User: The target is the ferrous iron transporter FeoA-like domain-containing protein from Carnobacterium.

Target sequence: MNVHSIQLNQPIPIYDLSKLDALTKRRLKEVGIYEGSVIFVKRRYPFHGPCTIESEGQHVGIRRRTLELLLGDGKQ

Starting minibinder: SEEEERKRKEFERLKKIMKKKFGKMVKKAKKEGKSYREKLELLSRNANKEDLDILGKMIKAKGIKPLPEIDPEEFGIYFLLSMLLDEIEKEEQ

The predicted pose of the binder on its target:
């Protein structure tokens, strides 16, 4: 799933957090984002800027790269 | 709830301050054909410490929590520019 092409405000299930580094994974879990969570992309700031996502009413700002890895688009 | 309404009112108050200070600057840059990046740089150069603190409060009032990997000052400038551009587009409808 590609961050550029994803529709805003559509439910996206998160199946696998293993591609994230341990600190980022911990931080997401602290705000209630786990494997099995459903997220919504609320905003992508232009020029490869940060993104805002929502899960269960909580809004979180993340790097574009972090969103790419959440969507399984991180080929590294 | 009373807390959510208080946050909403605080956000709107701070938004008016930011629009007053930066609105014409962004509108002019848009009319001049400046890129999004050029507008970000314009705001970054002109926002002082107090402005950045206000932006942080606005982001918090909206319930947005940037993860620590995000530079909060830089996020604030993205937030400000996008908010002002959204407002300009509404006015032009």
């Amino acid at each position: 799933m590609n961050v550029h092409s994803i529709q805003l405000n559509q439910p996206i299930p998160i199946y696998d957090l293993s591609k994230l580094d341990a600190l980022t994974k911990r931080r997401l879990k602290e705000v209630g984002i786990y494997e099995g969570s459903v997220i919504f992309v609320k905003r992508r700031y232009p020029f490869h800027g940060p993104c805002t996502i929502e899960s269960e009413g909580q809004h979180v700002g993340i790097r574009r790269r972090t969103l790419e890895l959440l969507l399984g688009d991180g080929k590294q | 709830s009373e807390e959510e309404e208080r946050k909403r009112k605080e956000f709107e108050r701070l938004k008016k301050i930011m629009k007053k200070k930066f609105g014409k600057m962004v509108k002019k840059a848009k009319k001049e054909g400046k890129s999004y990046r050029e507008k970000l740089e314009l705001l970054s150069r002109n926002a002082n410490k107090e402005d950045l603190d206000i932006l942080g409060k606005m982001i918090k009032a909206k319930g947005i929590k940037p993860l620590p990997e995000i530079d909060p000052e830089e996020f604030g400038i993205y937030f400000l520019l996008s908010m002002l551009l959204d407002e300009i587009e509404k006015e032009e409808q």

All structures and binding effects here are computed predictions, with no experimental measurements behind them.

What does R37A+E69D+Y78F do to the binder?

Model: Binder Arg37 rests on target Phe47, Glu69 meets target Arg63, and Tyr78 covers target Tyr45, Gly49 and Pro50. The variant is predicted to bind worse than the start. Ala37 hardly reaches Phe47, and Asp69 loses a backbone hydrogen bond to Arg63, while Phe78 keeps the ring's contacts. Either loss could be responsible.

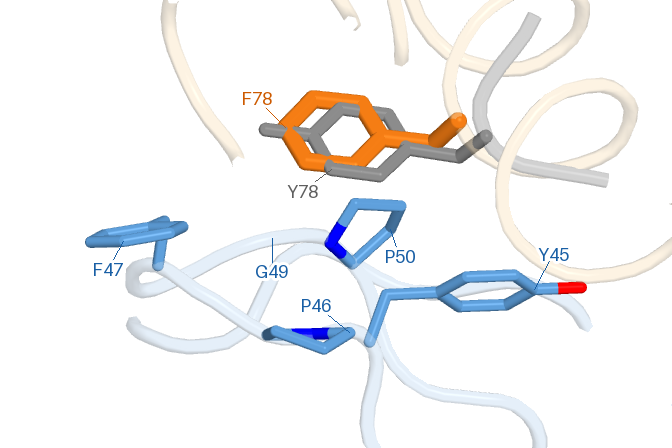
Y78F near target Tyr45, Gly49 and Pro50, with the old side chain gray, the new one orange and target residues blue. Here and below, any dashes link polar atoms that lie close in one sampled model; the description keeps to bonds found in a majority of the models.

User: What about K65R?

Model: Lys65, in the binder's strand, pairs its backbone with target His59 and Gly61. Predicted binding is about the same, so the edit is not kept. Arg65 adds a hydrogen bond to target Gln58, but the unchanged backbone pairing probably matters more.

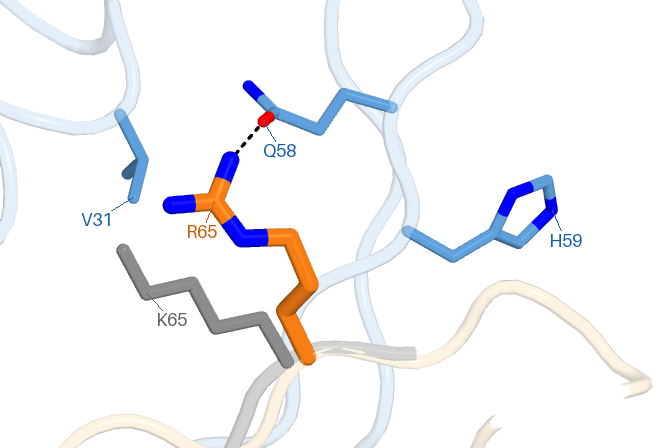
K65R beside target Val31, Gln58 and His59.

User: And K65Q+I70T+S82I?

Model: Besides the strand's Lys65, this replaces binder Ile70, against target Ile62 and Arg63, and Ser82, against target Tyr45. It is predicted to bind far worse, with no reliable bound arrangement. Lost hydrophobic contact in the loop or crowding at position 82 may contribute.

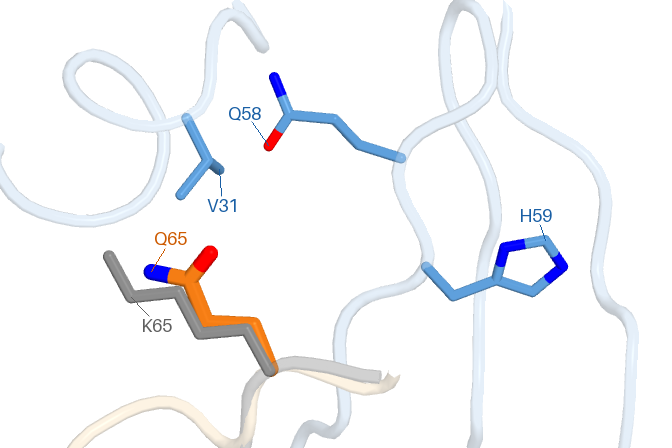
K65Q beside target Val31, Gln58 and His59.

User: How does L67N+E69R+F75R fare?

Model: Binder Leu67 nestles among target Arg27, Leu28, Val60 and Ile62. Glu69 meets target Arg63, and Phe75 touches target Tyr45, Pro50 and Gly61. Much worse binding is predicted, and the binder's placement is uncertain. Two hydrophobic groups vanish and positive charge arrives near target arginines, both plausibly costly.

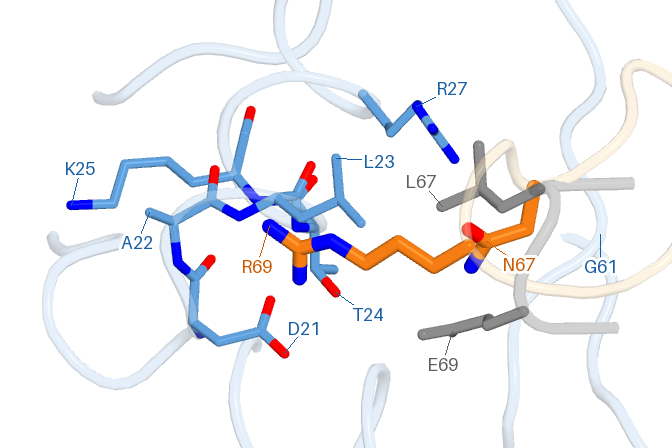
L67N and E69R laid onto the earlier design's pose, near target Thr24, Arg27 and Gly61.

User: What happens with R37K+I70S+Y78H?

Model: Binder Arg37 contacts target Phe47, Ile70 contacts target Ile62 and Arg63, and Tyr78 covers the target's Tyr45 and Pro50 patch. This variant is predicted to bind worse. Lys37 and His78 keep their partners, but little Ser70 only grazes target Gly61 and Arg63. Looser loop packing is a possible cause, though it is not isolated.

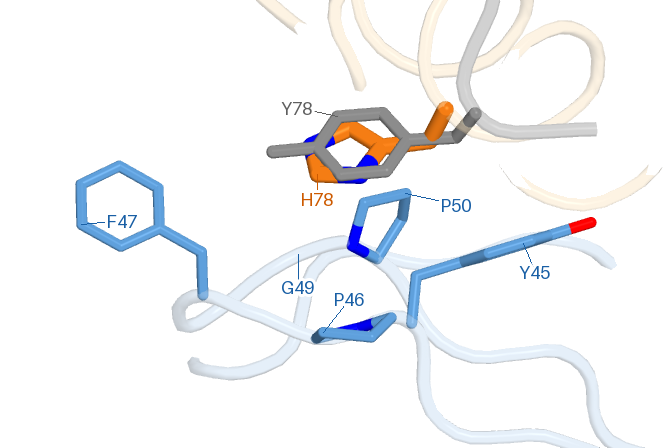
Y78H with target Tyr45, Gly49 and Pro50.

User: And Y36A+R37K+Y78H?

Model: Two of those edits recur, now with one at Tyr36, which leans on target Pro46 from the binder's second helix. Again the prediction is worse binding. Ala36 scarcely reaches the target, while Lys37 and His78 hold their contacts. The missing ring may matter, but so may the shared edits.

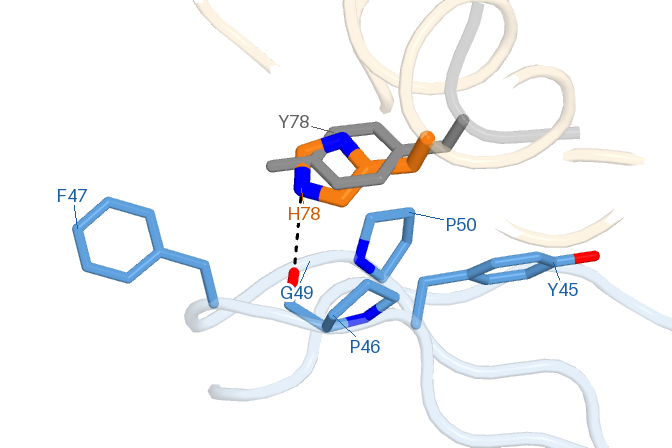
Y78H alongside target Tyr45, Pro46, Phe47 and Pro50.

User: What does Y36W do alone?

Model: It enlarges the binder ring that sits on target Pro46, and is predicted to bind worse. Trp36 touches both Pro46 and target Tyr45, and binder Ser82 gains a hydrogen bond to target Arg43. These contacts do not explain the decline.

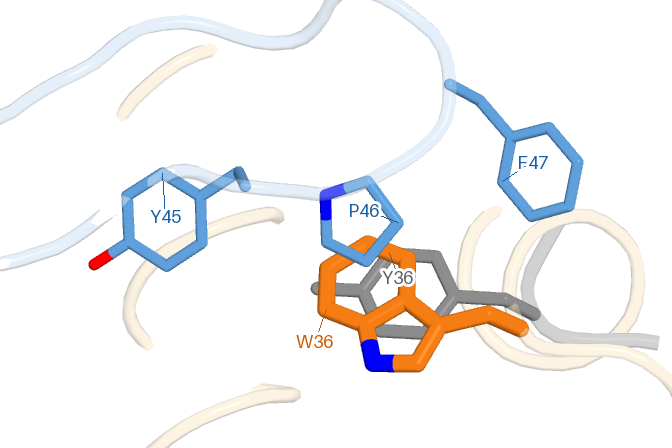
Y36W near target Tyr45, Pro46 and Phe47.

User: How about E69N?

Model: Glu69, in the binder's loop, lies against target Arg63 and hydrogen-bonds to it through its own backbone. With this single edit, the design is predicted to bind far worse. No dependable complex emerges, but negative charge near that arginine may be important.

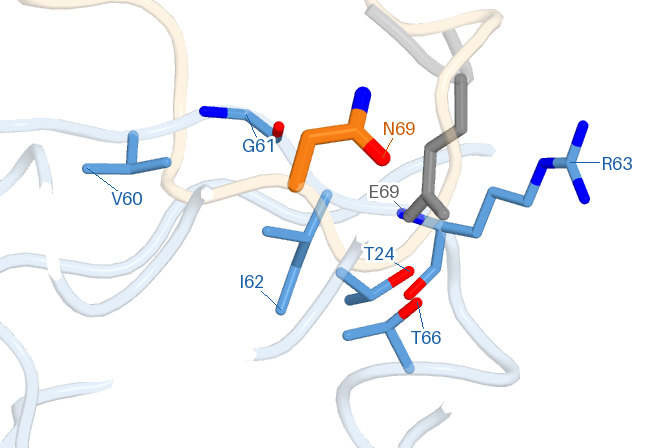
E69N laid onto the earlier design's pose, near target Ile62, Arg63 and Thr66.

User: What comes of G63L+P66N+D86Q?

Model: Binder Gly63 and Pro66 only brush target His59 and Gly61, respectively, while Asp86 forms a salt bridge with target Arg43. Predicted binding is much worse, and the docking is unresolved. Losing the charge pair or glycine's backbone freedom could account for it.

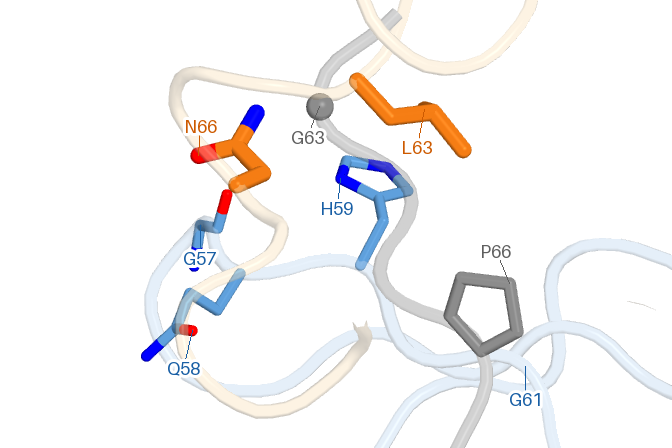
P66N and G63L laid onto the earlier design's pose, near target Gln58, His59 and Gly61.

User: And P66A+P68T+I70F?

Model: Binder Pro66 skims target Gly61, Pro68 rests on target Arg27, and Ile70 meets target Ile62 and Arg63. The combination is predicted to bind far worse, leaving no trustworthy contacts to read. The loop may lose its shape or fail to accommodate phenylalanine.

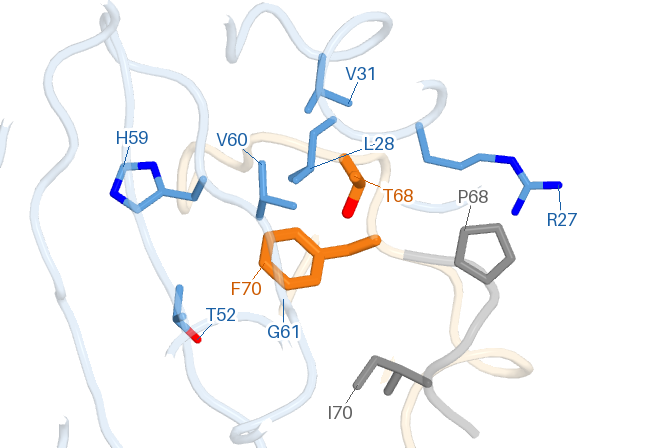
I70F and P68T laid onto the earlier design's pose, near target Arg27, Val60 and Gly61.

User: What about L67F+E69D+Y78D?

Model: Binder Leu67 sits by target Leu28 and Ile62, Glu69 by target Arg63, and Tyr78 by target Tyr45 and Pro50. Far worse binding is expected, with no clear placement. Extra bulk at 67, shorter reach at 69 and the lost ring at 78 are all candidate causes.

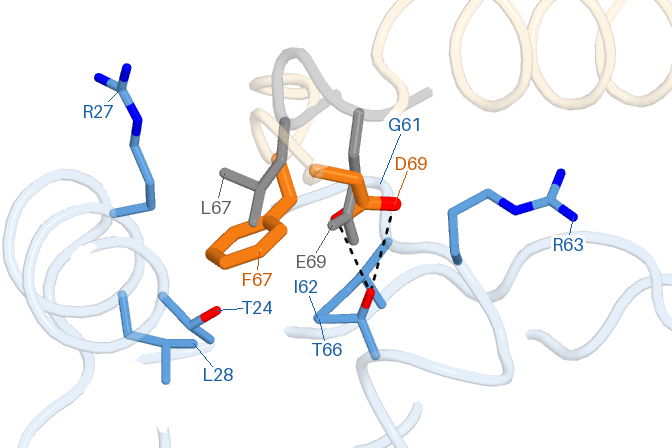
L67F and E69D among target Arg27, Leu28, Ile62 and Arg63.

User: How does S82L do?

Model: Ser82, on the binder's fourth helix, lies against target Tyr45. The variant is predicted to bind much worse, so the start remains the best design so far. Its bound geometry is uncertain, but leucine may be too large here, which also fits the variant containing S82I.

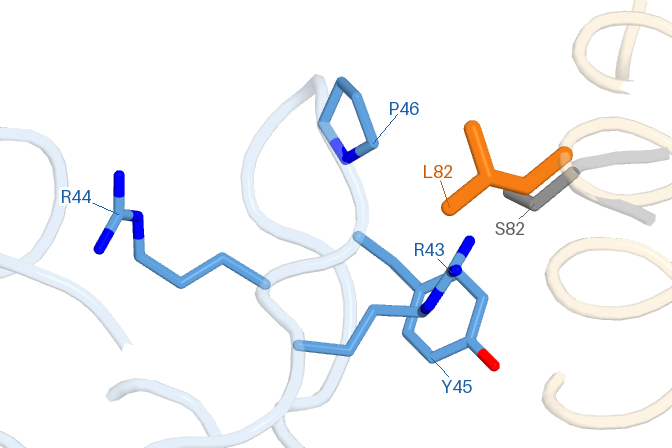
S82L near target Arg43, Tyr45 and Pro46.

User: And P66L?

Model: Pro66, in the binder's strand, makes only glancing contact with target Gly61. This variant is predicted to bind far better and becomes the best design so far. Leu66 also hardly touches Gly61, and although binder Tyr36 picks up target Phe47, the contacts explain little. Proline restricts the backbone and lacks an amide hydrogen, so replacing it may favor a more regular strand. Accompanying edits could have masked that benefit with P66N and P66A.

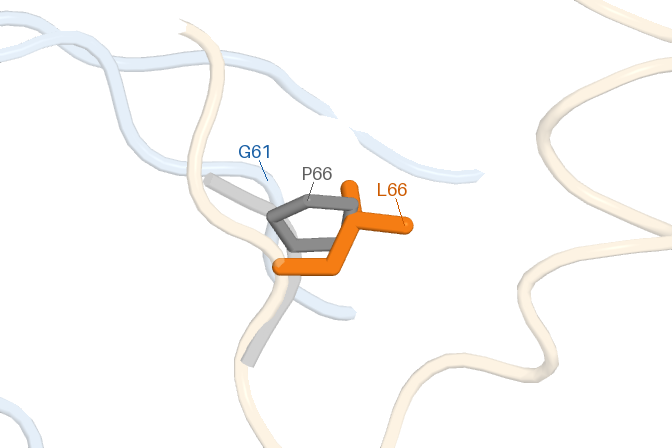
P66L next to target Gly61.

User: With Leu66 carried forward, what does Y78E do?

Model: Binder Tyr78 still covers target Tyr45, Gly49 and Pro50. Compared with the P66L design, this is predicted to bind far worse and is dropped. Glu78 touches Tyr45 and Pro50 but loses Gly49. It probably trades aromatic packing for a charge with no partner in this arrangement.

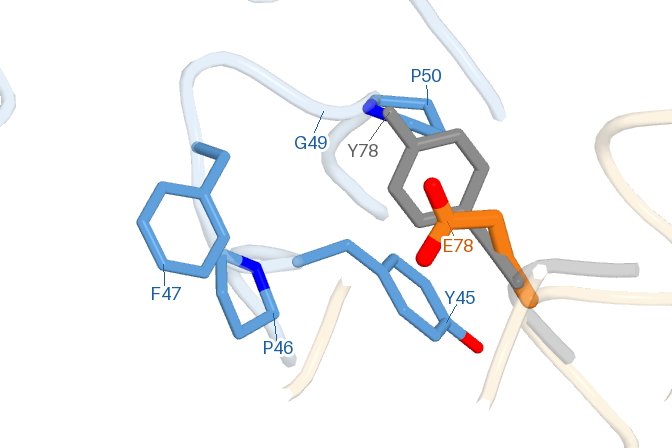
Y78E facing target Tyr45, Gly49 and Pro50.

User: What about K65R+I70P+Y78E?

Model: In the P66L design, binder Lys65 touches target Gln58 alongside its strand pairing, Ile70 contacts target Gly61, Ile62 and Arg63, and Tyr78 covers the same patch as before. The variant is predicted to bind better, and all three edits are kept.

Arg65 preserves the pairing, lies against target Val31 and hydrogen-bonds to the backbone of target Glu30. Pro70 meets target Arg27 and makes a backbone hydrogen bond to target Arg63, while binder Glu69 loses its equivalent bond. Glu78 now forms a salt bridge with Arg63, and binder Phe75 shifts from target Tyr45 toward Ile62.

A reshaped loop may give the glutamate the partner it lacked. K65R alone was neutral and Y78E alone was harmful, so the effects appear to depend on context, and no single edit can take the credit.

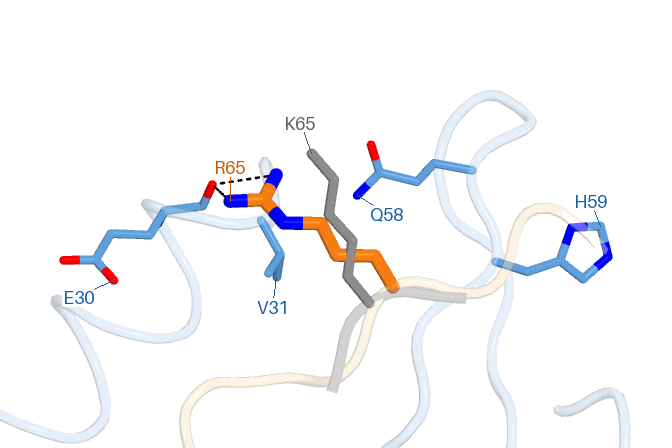
K65R beside target Glu30, Val31, Gln58 and His59.

User: On that design, how does Y36D+P70D+F79Y fare?

Model: Binder Tyr36 covers target Pro46 and Phe47, Pro70 engages target Arg27 and Arg63, and Phe79 lies on target Tyr45, Pro50 and Gly61. Much worse binding is predicted, so none of these is kept. Asp70 gains a salt bridge with Arg63 and Tyr79 a hydrogen bond to target Thr52. However, Asp36 nearly loses contact, binder Pro68 no longer rests on Arg27, and binder Glu69 loses a hydrogen bond to Arg63's backbone. Those losses seem to outweigh the new polar contacts.

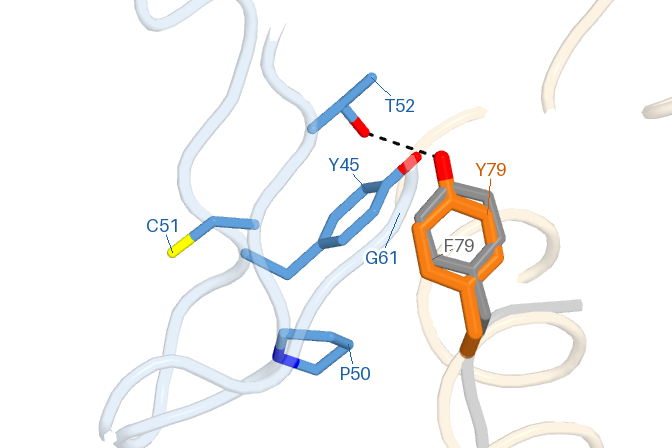
F79Y among target Tyr45, Pro50, Thr52 and Gly61.

User: Which design is best overall?

Model: The one carrying K65R+P66L+I70P+Y78E, which is predicted to bind far better than the start.

Final sequence: SEEEERKRKEFERLKKIMKKKFGKMVKKAKKEGKSYREKLELLSRNANKEDLDILGKMIKAKGIRLLPEPDPEEFGIEFLLSMLLDEIEKEEQ

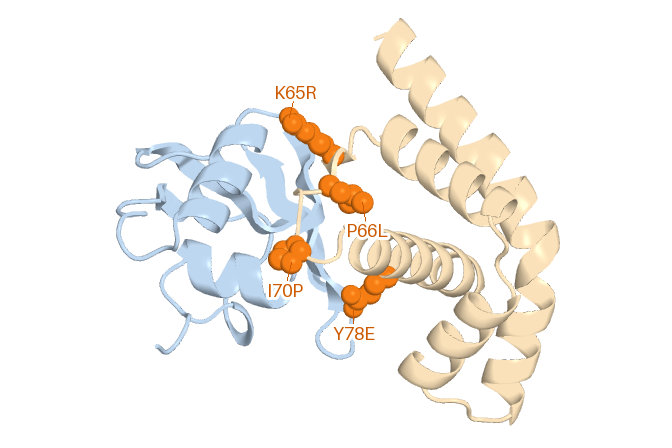
The whole final complex, with the target pale blue, the binder pale orange and side chains that differ from the start as orange spheres.

User: What does this target want from a binder?

Model: The predictions favor a binder strand paired with target His59 and Gly61, with arginine or lysine at 65 and leucine rather than proline at 66. Binder Leu67 supplies hydrophobic contact with target Leu28, Val31 and Ile62, while Pro68 and Pro70 rest on target Arg27.

They also favor acidic groups near target arginines: binder Glu69 and Glu78 by Arg63, and Asp86 by Arg43. Glu78 is favored only in the company of Arg65 and Pro70; otherwise tyrosine does better. Aromatic rings complete the modelled interface, with binder Tyr36 on target Pro46 and Phe47, Phe75 on target Gly61 and Ile62, and Phe79 on target Tyr45 and Pro50, though neither phenylalanine is edited alone.

In the binder, the predictions argue against bulk at 82, tryptophan at 36, asparagine at 69 and an unpaired charge at 78. Less directly, they discourage giving up close packing just to add a hydrogen bond or salt bridge.